# Reading an Antibody Interface on a Tetratricopeptide Repeat Protein, One Mutation at a Time

The target is a tetratricopeptide repeat protein from Bacillota, or possibly one domain of it. Such repeats are built from paired helices and commonly serve as docking surfaces for other proteins.

Target sequence: MTKEQFKEALVEKIGGTSFGDEIIEELTVDFDPQKYAQNAKDKLDDRTGAILGWAHKYYENGEYAKAAAEYEKACVVMKALEAIK

The binder is an antibody Fv, a heavy and a light variable domain. The prefixes H: and L: mark its two chains, residues without a prefix belong to the target, and numbering runs sequentially along each chain.

Starting design: VH: EVQLQESGPSLVKPSQTLSLTCSVTGVSIRGDIVNWIRKFPGNKFEYMGYITSSGSTSYNPSLKSRISFTRDTSKNQFYLKLNSVTTEDTATYYCAIRGGLIWGAGTTVTVSS VL: DVVMTQSPVSLPVSLGDQASISCRSSQSLLNIFGNNQLHWFLQKPGQSPKLLIYKASNRASGVPDRFSGSGSGTDFTFKISRVEAEDLGVYFCFQNFMPPITFGGGTKLEIK

Modelled complex:
Amino acid sequence: MTKEQFKEALVEKIGGTSFGDEIIEELTVDFDPQKYAQNAKDKLDDRTGAILGWAHKYYENGEYAKAAAEYEKACVVMKALEAIK
Amino acid sequence: EVQLQESGPSLVKPSQTLSLTCSVTGVSIRGDIVNWIRKFPGNKFEYMGYITSSGSTSYNPSLKSRISFTRDTSKNQFYLKLNSVTTEDTATYYCAIRGGLIWGAGTTVTVSS
Amino acid sequence: DVVMTQSPVSLPVSLGDQASISCRSSQSLLNIFGNNQLHWFLQKPGQSPKLLIYKASNRASGVPDRFSGSGSGTDFTFKISRVEAEDLGVYFCFQNFMPPITFGGGTKLEIK
């Protein structure tokens, strides 16, 4: 898979939002045809921890709109995983 | 090979602003979240916060009013500023990526008169 | 915040002994991908942290097989099967399951 093919697959799944475009950049900037899938999974694993951790903290504090915004980011991460196959 | 190296002053006077640089080689800073962590005397670590691949920041609430992170993608560098330092800010400061799996060498900063 | 409780604080050994270090977290570190986000590193004075074990049980590149990690959820163990002189220093566990990243209090491995 080429860098351009991988980027196109990501754009199809998560492109067109600020966070989605951030993830596309993060996953494609150091593309390695042999390691890109594992590198992307590792980066998304780290992102998921931060996203769900903040969602949990916001929910416990009664900041429900902020918690919902973090869950939306988690959905973007899950869609990005579909492009990594 | 991915390498991170912190740099800045080794001595800062109380009430001054501490400024540190994290220089990154081997990967683009646009591809990673960077964490700032400090180690106090006595083997106690404190997580200071992170800056994302797009430049968005999140800070430890205990430092939020005093700390800021910035970056320069053309130089592949991250920056930490900590205002109004006291002797309690004496520590070794680290940058780290990949959730703390890759660490810089660390730079020791002493805050004293 | 996730509290990390590491024991013992000091671990005196003879060279060739087995060493065992415990780390417990205040909540599960098992994420939705099935990874335990608990890691172990060694730090010697004046040096950067040297990663030894990541995601509970995986040895980092170049780490000898006498080092191992086990556990899941909230209860984790790090072991050295036969301690060598180069292994002396302070061992830490830490979690990156959720921010803030938090650390165990450290275990000083030293010759008795």

Every structure and every binding effect here is calculated; none is measured. Whether any of these designs really binds is unknown.

In the starting model, the antibody sits across a helical surface rich in charge. The first two heavy-chain loops lie along Glu22, Glu25, Glu26, Val29 and Asp30, where H: Arg30 forms a salt bridge with Glu25. H: Ile33 rests on Arg47, and H: Tyr50 hydrogen-bonds to Trp54. The third heavy-chain loop brings H: Arg98 near Lys43, a pairing of like charges. The light chain covers the neighbouring ground, from Asp42 and Asp45 past Thr48 and Ala50 to Lys57.

Each trial makes one mutation in the best design so far and compares the two.

## 1. L: phenylalanine 97 to tyrosine

Consider L: phenylalanine 97 to tyrosine, in the third light-chain loop. Phe97 lies only loosely against the target's Gly49 and Ala50. Does the mutation raise, lower, or preserve binding to the target?

Result: Preserves it, by prediction. The best design so far stays as it was. Tyr97 keeps a slight contact with Gly49 alone. Both side chains are aromatic and neither is held firmly, which probably explains the small effect.

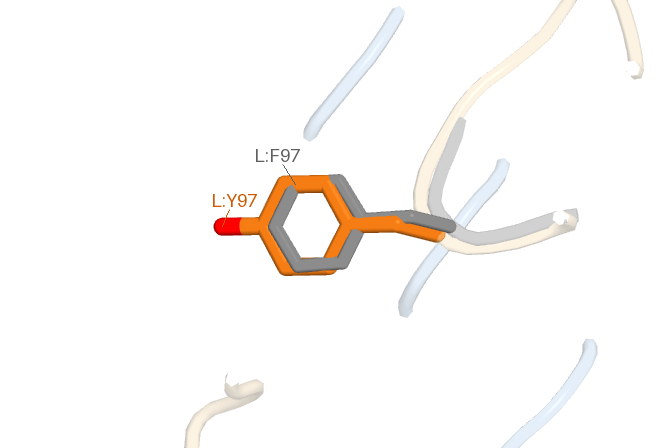
Close-up of L: phenylalanine 97 to tyrosine, with the old side chain gray and the new one orange; target residues would be blue, but none is close enough to be drawn. Here and below, any dashes link polar atoms that lie close in one sampled model; the text goes by what most predictions agree on, which may be fewer bonds.

## 2. H: valine 27 to tyrosine

How does H: valine 27 to tyrosine change affinity for the target? Val27, in the first heavy-chain loop, rests against the target's Asp30.

Result: Probably lowers it, and the starting design remains the best so far. The model cannot place the variant dependably, so its contacts cannot be read. Tyrosine is much larger than valine, and its bulk may be hard to fit here.

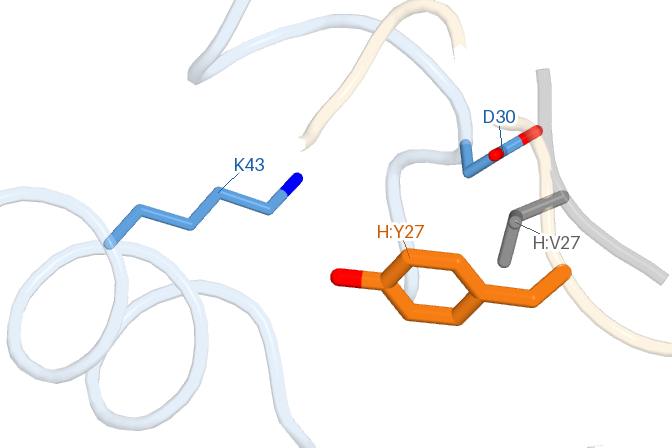
Close-up of H: valine 27 to tyrosine, with the target's Asp30 and Lys43.

## 3. H: serine 54 to glycine

Ser54, in the second heavy-chain loop, hydrogen-bonds to the target's Glu22 and packs against it. When H: serine 54 to glycine is compared with the best design so far, has binding to the target improved?

Result: Yes, binding is predicted to improve, and this version becomes the best design so far. Gly54 has no side chain to offer, but its backbone hydrogen-bonds to Glu22. Elsewhere, H: Ser58 now packs on Trp54. The link to Glu22 seems not to need the serine side chain, though the contacts do not fully show why losing it helps.

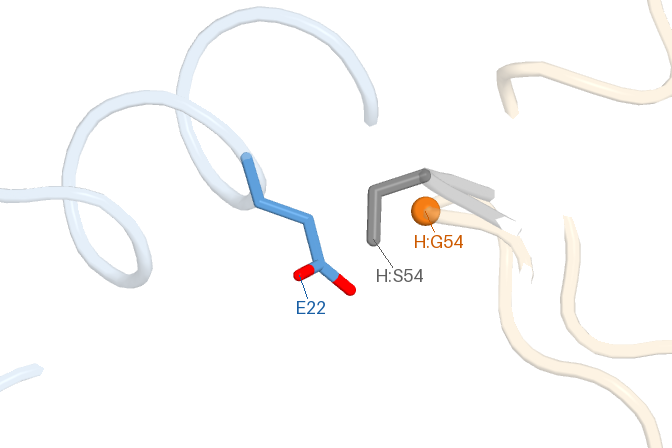
Close-up of H: serine 54 to glycine, with the target's Glu22.

## 4. H: isoleucine 33 to lysine

Ile33, in the first heavy-chain loop, packs against the target's Arg47. Does the H: isoleucine 33 to lysine variant outperform the best design so far at binding?

Result: Yes, it is predicted to outperform by a large margin, and the mutation is carried forward. Lys33 forms a salt bridge with Asp46, while H: Ser58 loses its packing on Trp54. The likely reason is charge: a greasy side chain beside a charged arginine gives way to a positive one that meets an acid.

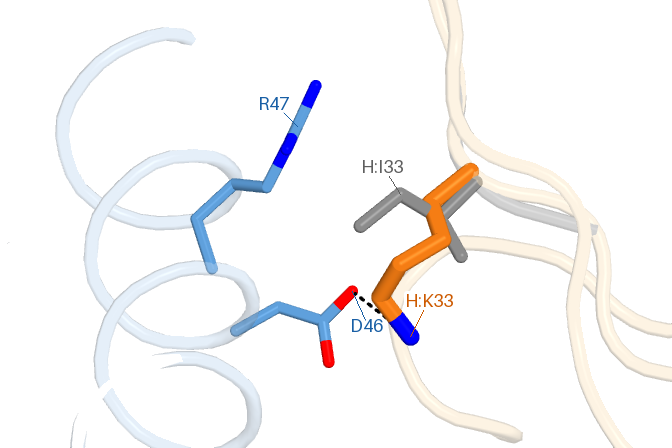
Close-up of H: isoleucine 33 to lysine, with the target's Asp46 and Arg47.

## 5. H: glycine 99 to lysine

Characterise the binding outcome of H: glycine 99 to lysine. Gly99, in the third heavy-chain loop, lies lightly against the target's Asp46.

Result: Impaired binding, and severely so by prediction. The mutation is not kept. Lys99 does gain a salt bridge with Asp45 and packing on Asp46, but L: Asn35 loses its hydrogen bond to Asp45. One possible reason is size: a long side chain now occupies a place where glycine had none, and the new charge pairing does not make up for it.

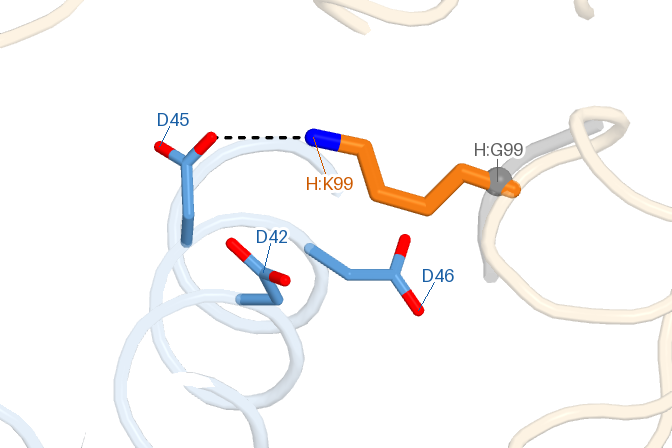
Close-up of H: glycine 99 to lysine, with the target's Asp42, Asp45 and Asp46.

## 6. H: serine 53 to aspartate

Consider H: serine 53 to aspartate, in the second heavy-chain loop. Ser53 hydrogen-bonds to the target's Glu26 and Arg47 and packs on Glu26. Does the mutation raise, lower, or preserve binding to the target?

Result: Lowers it, with a large predicted loss, so serine stays. No reliable placement emerges for the variant, and its new contacts are unknown. A negative side chain so close to Glu26 is likely to be repelled, even with Arg47 nearby.

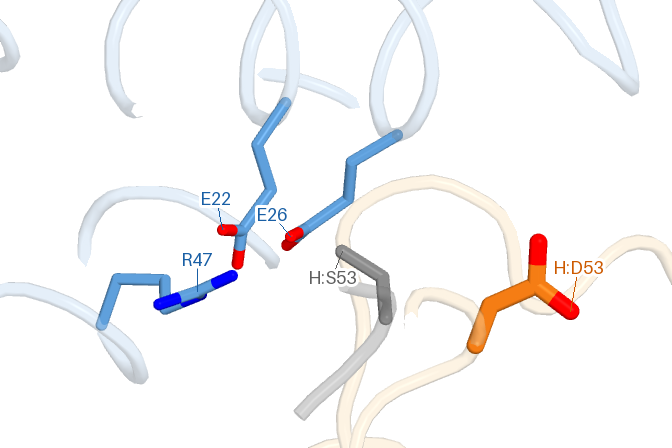
Close-up of H: serine 53 to aspartate, the variant laid onto the earlier design's pose, with the target's Glu22, Glu26 and Arg47.

## 7. H: glycine 54 to serine

How does H: glycine 54 to serine change affinity for the target? This reverses the mutation of trial 3, now with H: Lys33 present. Gly54 hydrogen-bonds to the target's Glu22 through its backbone.

Result: Probably lowers it, and glycine is retained. Ser54 regains its hydrogen bond to Glu22 and its packing there. Meanwhile H: Arg30 loses packing on Glu25, H: Thr52 a hydrogen bond to Glu22, and L: Phe33 packing on Asp45. These losses may outweigh what the serine brings, and the preference for glycine agrees with trial 3.

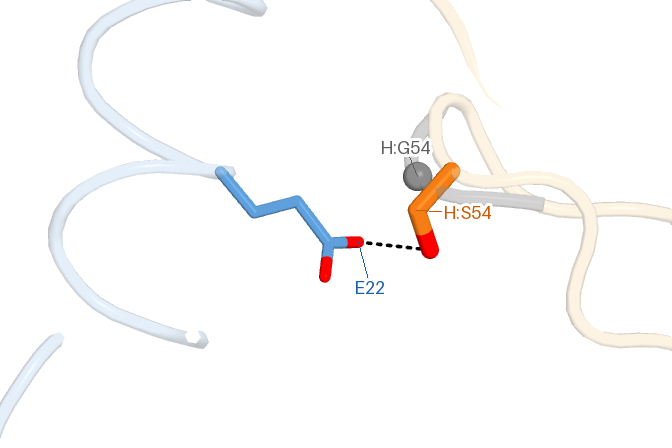
Close-up of H: glycine 54 to serine, with the target's Glu22.

## 8. H: tyrosine 50 to arginine

Tyr50, in the second heavy-chain loop, packs on the target's Ala50 and hydrogen-bonds to Trp54. When H: tyrosine 50 to arginine is compared with the best design so far, has binding to the target improved?

Result: No, binding is predicted to decline, and tyrosine stays. Arg50 makes only a marginal contact with Trp54. Hydrogen bonds from H: Gly54 to Glu22 and from H: Ser58 to Trp54 also disappear, as does the packing of L: Phe33 on Asp45. Arginine probably cannot replace the aromatic surface and hydrogen bond that tyrosine offers beside Ala50 and Trp54.

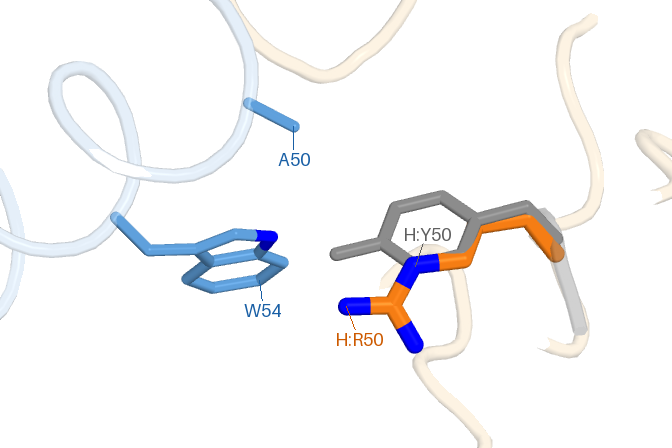
Close-up of H: tyrosine 50 to arginine, with the target's Ala50 and Trp54.

## 9. H: arginine 98 to asparagine

Arg98, in the third heavy-chain loop, packs along the target's Lys43 despite their like charges. Does the H: arginine 98 to asparagine variant outperform the best design so far at binding?

Result: No, it is predicted to underperform badly, and arginine is kept. The variant has no trustworthy pose to inspect. Although the mutation removes a like-charge pairing, asparagine is much shorter, and the loss of arginine's long packing surface may matter more.

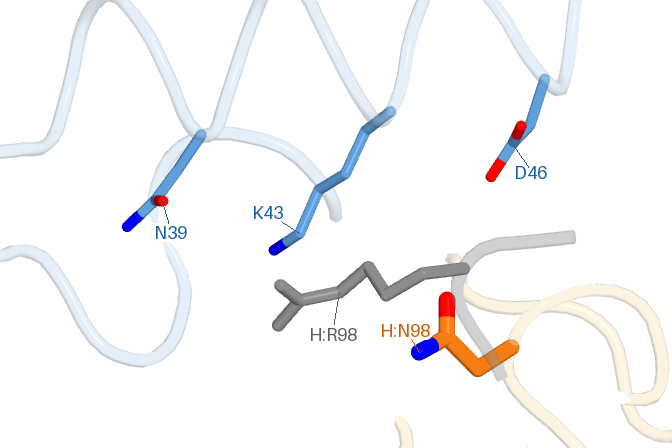
Close-up of H: arginine 98 to asparagine, with the target's Asn39, Lys43 and Asp46.

## 10. L: phenylalanine 33 to leucine

Characterise the binding outcome of L: phenylalanine 33 to leucine. Phe33, in the first light-chain loop, packs on the target's Asp45, Thr48, Met78 and Leu81.

Result: Unchanged binding, as far as the prediction can tell, and the best design so far stands. Leu33 packs on Leu44, Asp45, Met78 and Leu81, giving up Thr48. Around it, H: Lys33 packs on Asp46, H: Ser58 on Trp54 and L: Ile32 on Met78, while H: Thr52 loses a hydrogen bond to Glu22. Both side chains are hydrophobic, so either can plausibly cover this largely greasy patch.

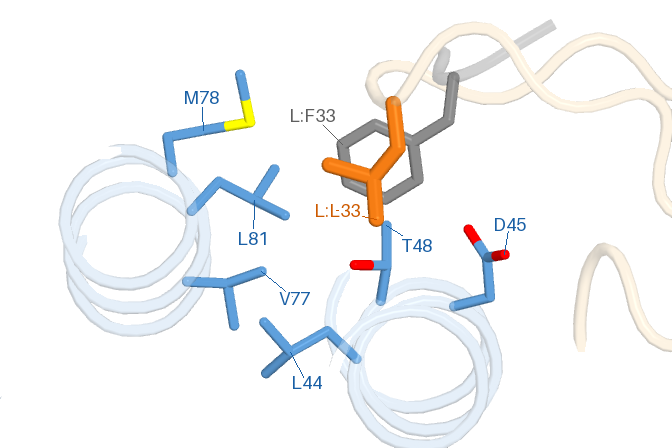
Close-up of L: phenylalanine 33 to leucine, with the target's Leu44, Asp45, Thr48, Val77, Met78 and Leu81.

## 11. H: serine 58 to methionine

Consider H: serine 58 to methionine, at the second heavy-chain loop. Ser58 hydrogen-bonds to the target's Trp54. Does the mutation raise, lower, or preserve binding to the target?

Result: Preserves it, by prediction, and serine remains in the best design so far. Met58 packs on Trp54 instead of hydrogen-bonding to it. Tryptophan can accommodate both kinds of contact, so one probably offsets the other.

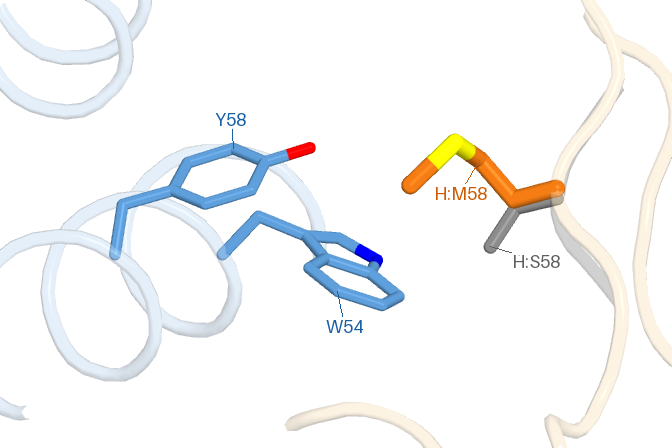
Close-up of H: serine 58 to methionine, with the target's Trp54 and Tyr58.

## 12. H: glycine 31 to valine

How does H: glycine 31 to valine change affinity for the target? Gly31, in the first heavy-chain loop, makes a backbone hydrogen bond to the target's Lys43.

Result: Probably lowers it, and by a large amount; glycine stays. The whole binder settles differently, leaving Val31 in faint contact with Ser18 and Glu22. H: Val27 loses its packing on Asp30, and H: Ser28 loses both its packing on Val29 and its backbone hydrogen bond to Asp30. Valine's added bulk may be what prevents the original fit.

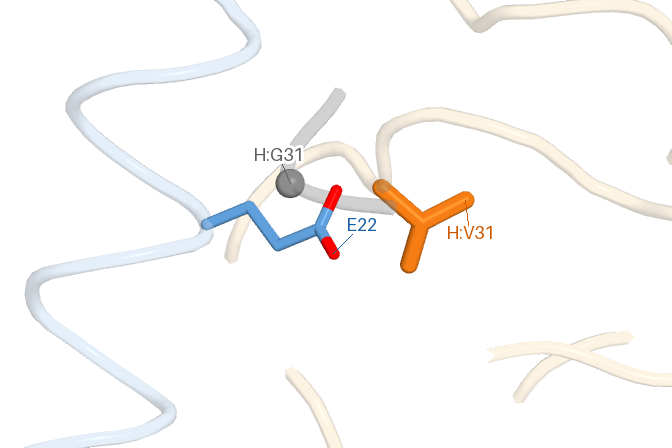
Close-up of H: glycine 31 to valine, the old binder laid onto the new pose, with the target's Glu22.

## 13. H: leucine 101 to lysine

Leu101, in the third heavy-chain loop, has no lasting contact with the target. When H: leucine 101 to lysine is compared with the best design so far, has binding to the target improved?

Result: Yes, binding is predicted to improve, and the lysine joins the best design so far. Lys101 packs on Asp42 and forms a salt bridge with it. H: Arg98 also packs on Asp42, while H: Lys33 packs on Asp46 and H: Asn35 hydrogen-bonds to it. In exchange, H: Arg30 loses packing on Glu25, L: Asn31 a hydrogen bond to Asp45, and L: Ile32 packing on Thr48. The new pairing of opposite charges is the likeliest source of the gain.

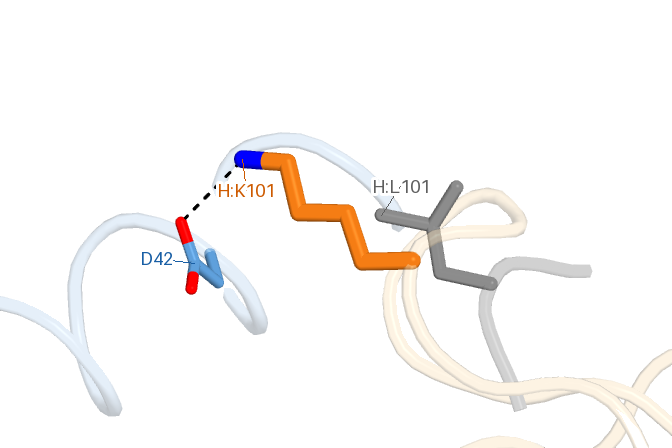
Close-up of H: leucine 101 to lysine, with the target's Asp42.

## 14. L: proline 100 to glutamate

Pro100, in the third light-chain loop, sits at the edge of contact with the target's Lys57. Does the L: proline 100 to glutamate variant outperform the best design so far at binding?

Result: No, it is predicted to underperform by a wide margin, and proline stays. Glu100 comes no closer to Lys57 in any useful way, despite their opposite charges. On the heavy chain, Lys33 loses packing on Asp46, Asn35 its hydrogen bond to Asp46, and Tyr50 its packing on Ala50. Arg30 regains packing on Glu25 and Tyr50 a hydrogen bond to Trp54, but Asp32 now lies near Asp46, acid beside acid. The contacts at position 100 itself do not explain so large a drop.

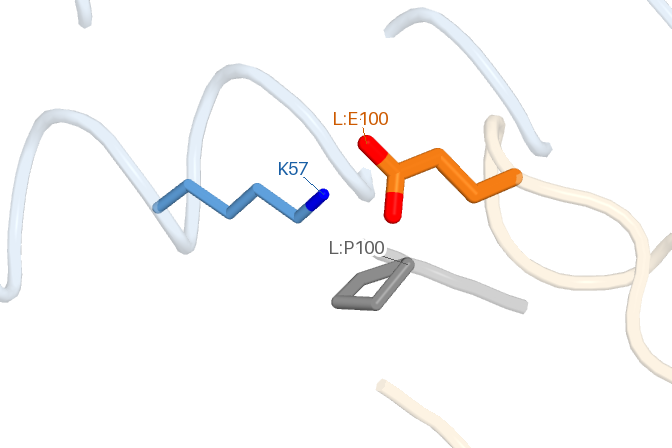
Close-up of L: proline 100 to glutamate, with the target's Lys57.

## 15. L: phenylalanine 97 to glutamine

Characterise the binding outcome of L: phenylalanine 97 to glutamine. In the current best design, Phe97 packs on the target's His56.

Result: Unchanged binding, by prediction, and phenylalanine is kept. Gln97 has only weak contact with Gly53 and His56. As with tyrosine in trial 1, the change costs little, which suggests that this position contributes modestly.

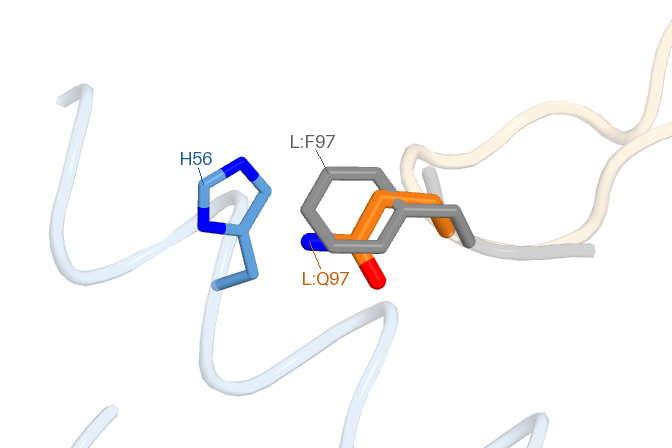
Close-up of L: phenylalanine 97 to glutamine, with the target's His56.

## 16. H: arginine 30 to histidine

Consider H: arginine 30 to histidine, in the first heavy-chain loop. Arg30 forms a salt bridge with the target's Glu25 and packs on Val29. Does the mutation raise, lower, or preserve binding to the target?

Result: Lowers it, with a large predicted loss, and arginine stays. The variant's position cannot be modelled with confidence. Histidine is shorter and usually carries little positive charge at neutral pH, so it is probably a poor partner for Glu25.

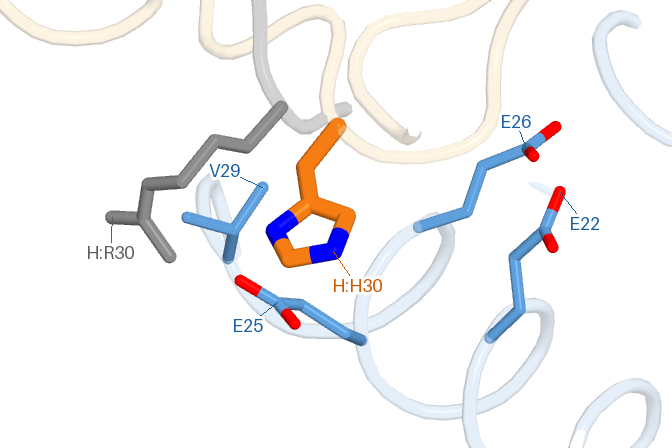
Close-up of H: arginine 30 to histidine, the variant laid onto the earlier design's pose, with the target's Glu22, Glu25, Glu26 and Val29.

## The best design overall

The best design is the one from trial 13. It carries H: Lys33, H: Gly54 and H: Lys101, and is predicted to bind far better than the starting design.

Final design: VH: EVQLQESGPSLVKPSQTLSLTCSVTGVSIRGDKVNWIRKFPGNKFEYMGYITSGGSTSYNPSLKSRISFTRDTSKNQFYLKLNSVTTEDTATYYCAIRGGKIWGAGTTVTVSS VL: DVVMTQSPVSLPVSLGDQASISCRSSQSLLNIFGNNQLHWFLQKPGQSPKLLIYKASNRASGVPDRFSGSGSGTDFTFKISRVEAEDLGVYFCFQNFMPPITFGGGTKLEIK

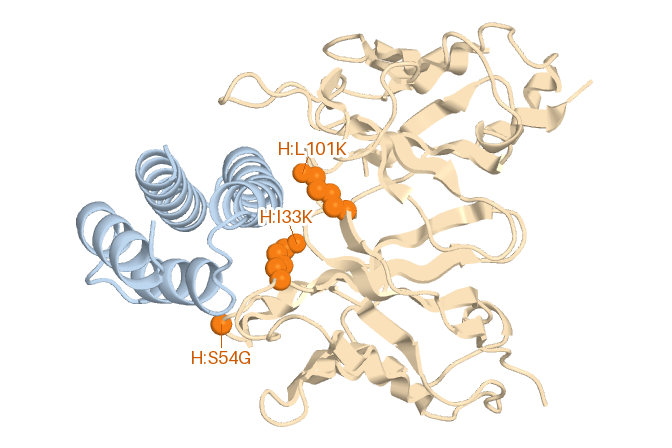
The whole final complex, target pale blue and binder pale orange, with the side chains that differ from the start as orange spheres.

## What this target wants from a binder

The predictions favor positive side chains placed against particular acids: H: Arg30 at Glu25, H: Lys33 at Asp46 and H: Lys101 at Asp42. Placement matters as much as charge, since lysine at H: 99 also reaches an acid and is still predicted to do much worse.

Some places favor small residues. Glycine suits H: 31 and H: 99 better than the larger residues tried, and at H: 54 it is preferred over serine in both directions of the exchange. Valine at H: 27 is favored over tyrosine.

H: Tyr50 suits the ground by Ala50 and Trp54, and arginine is a poor substitute. H: Arg98 is worth keeping beside Lys43, although like charges meet there. H: Ser53 serves Glu26 and Arg47 as a small polar residue, and aspartate is best avoided. L: Pro100 is also best left alone, for reasons the contacts leave open.

Other positions look forgiving. L: 33 accepts phenylalanine or leucine, H: 58 accepts serine or methionine, and L: 97 accepts phenylalanine, tyrosine or glutamine, all with little predicted change.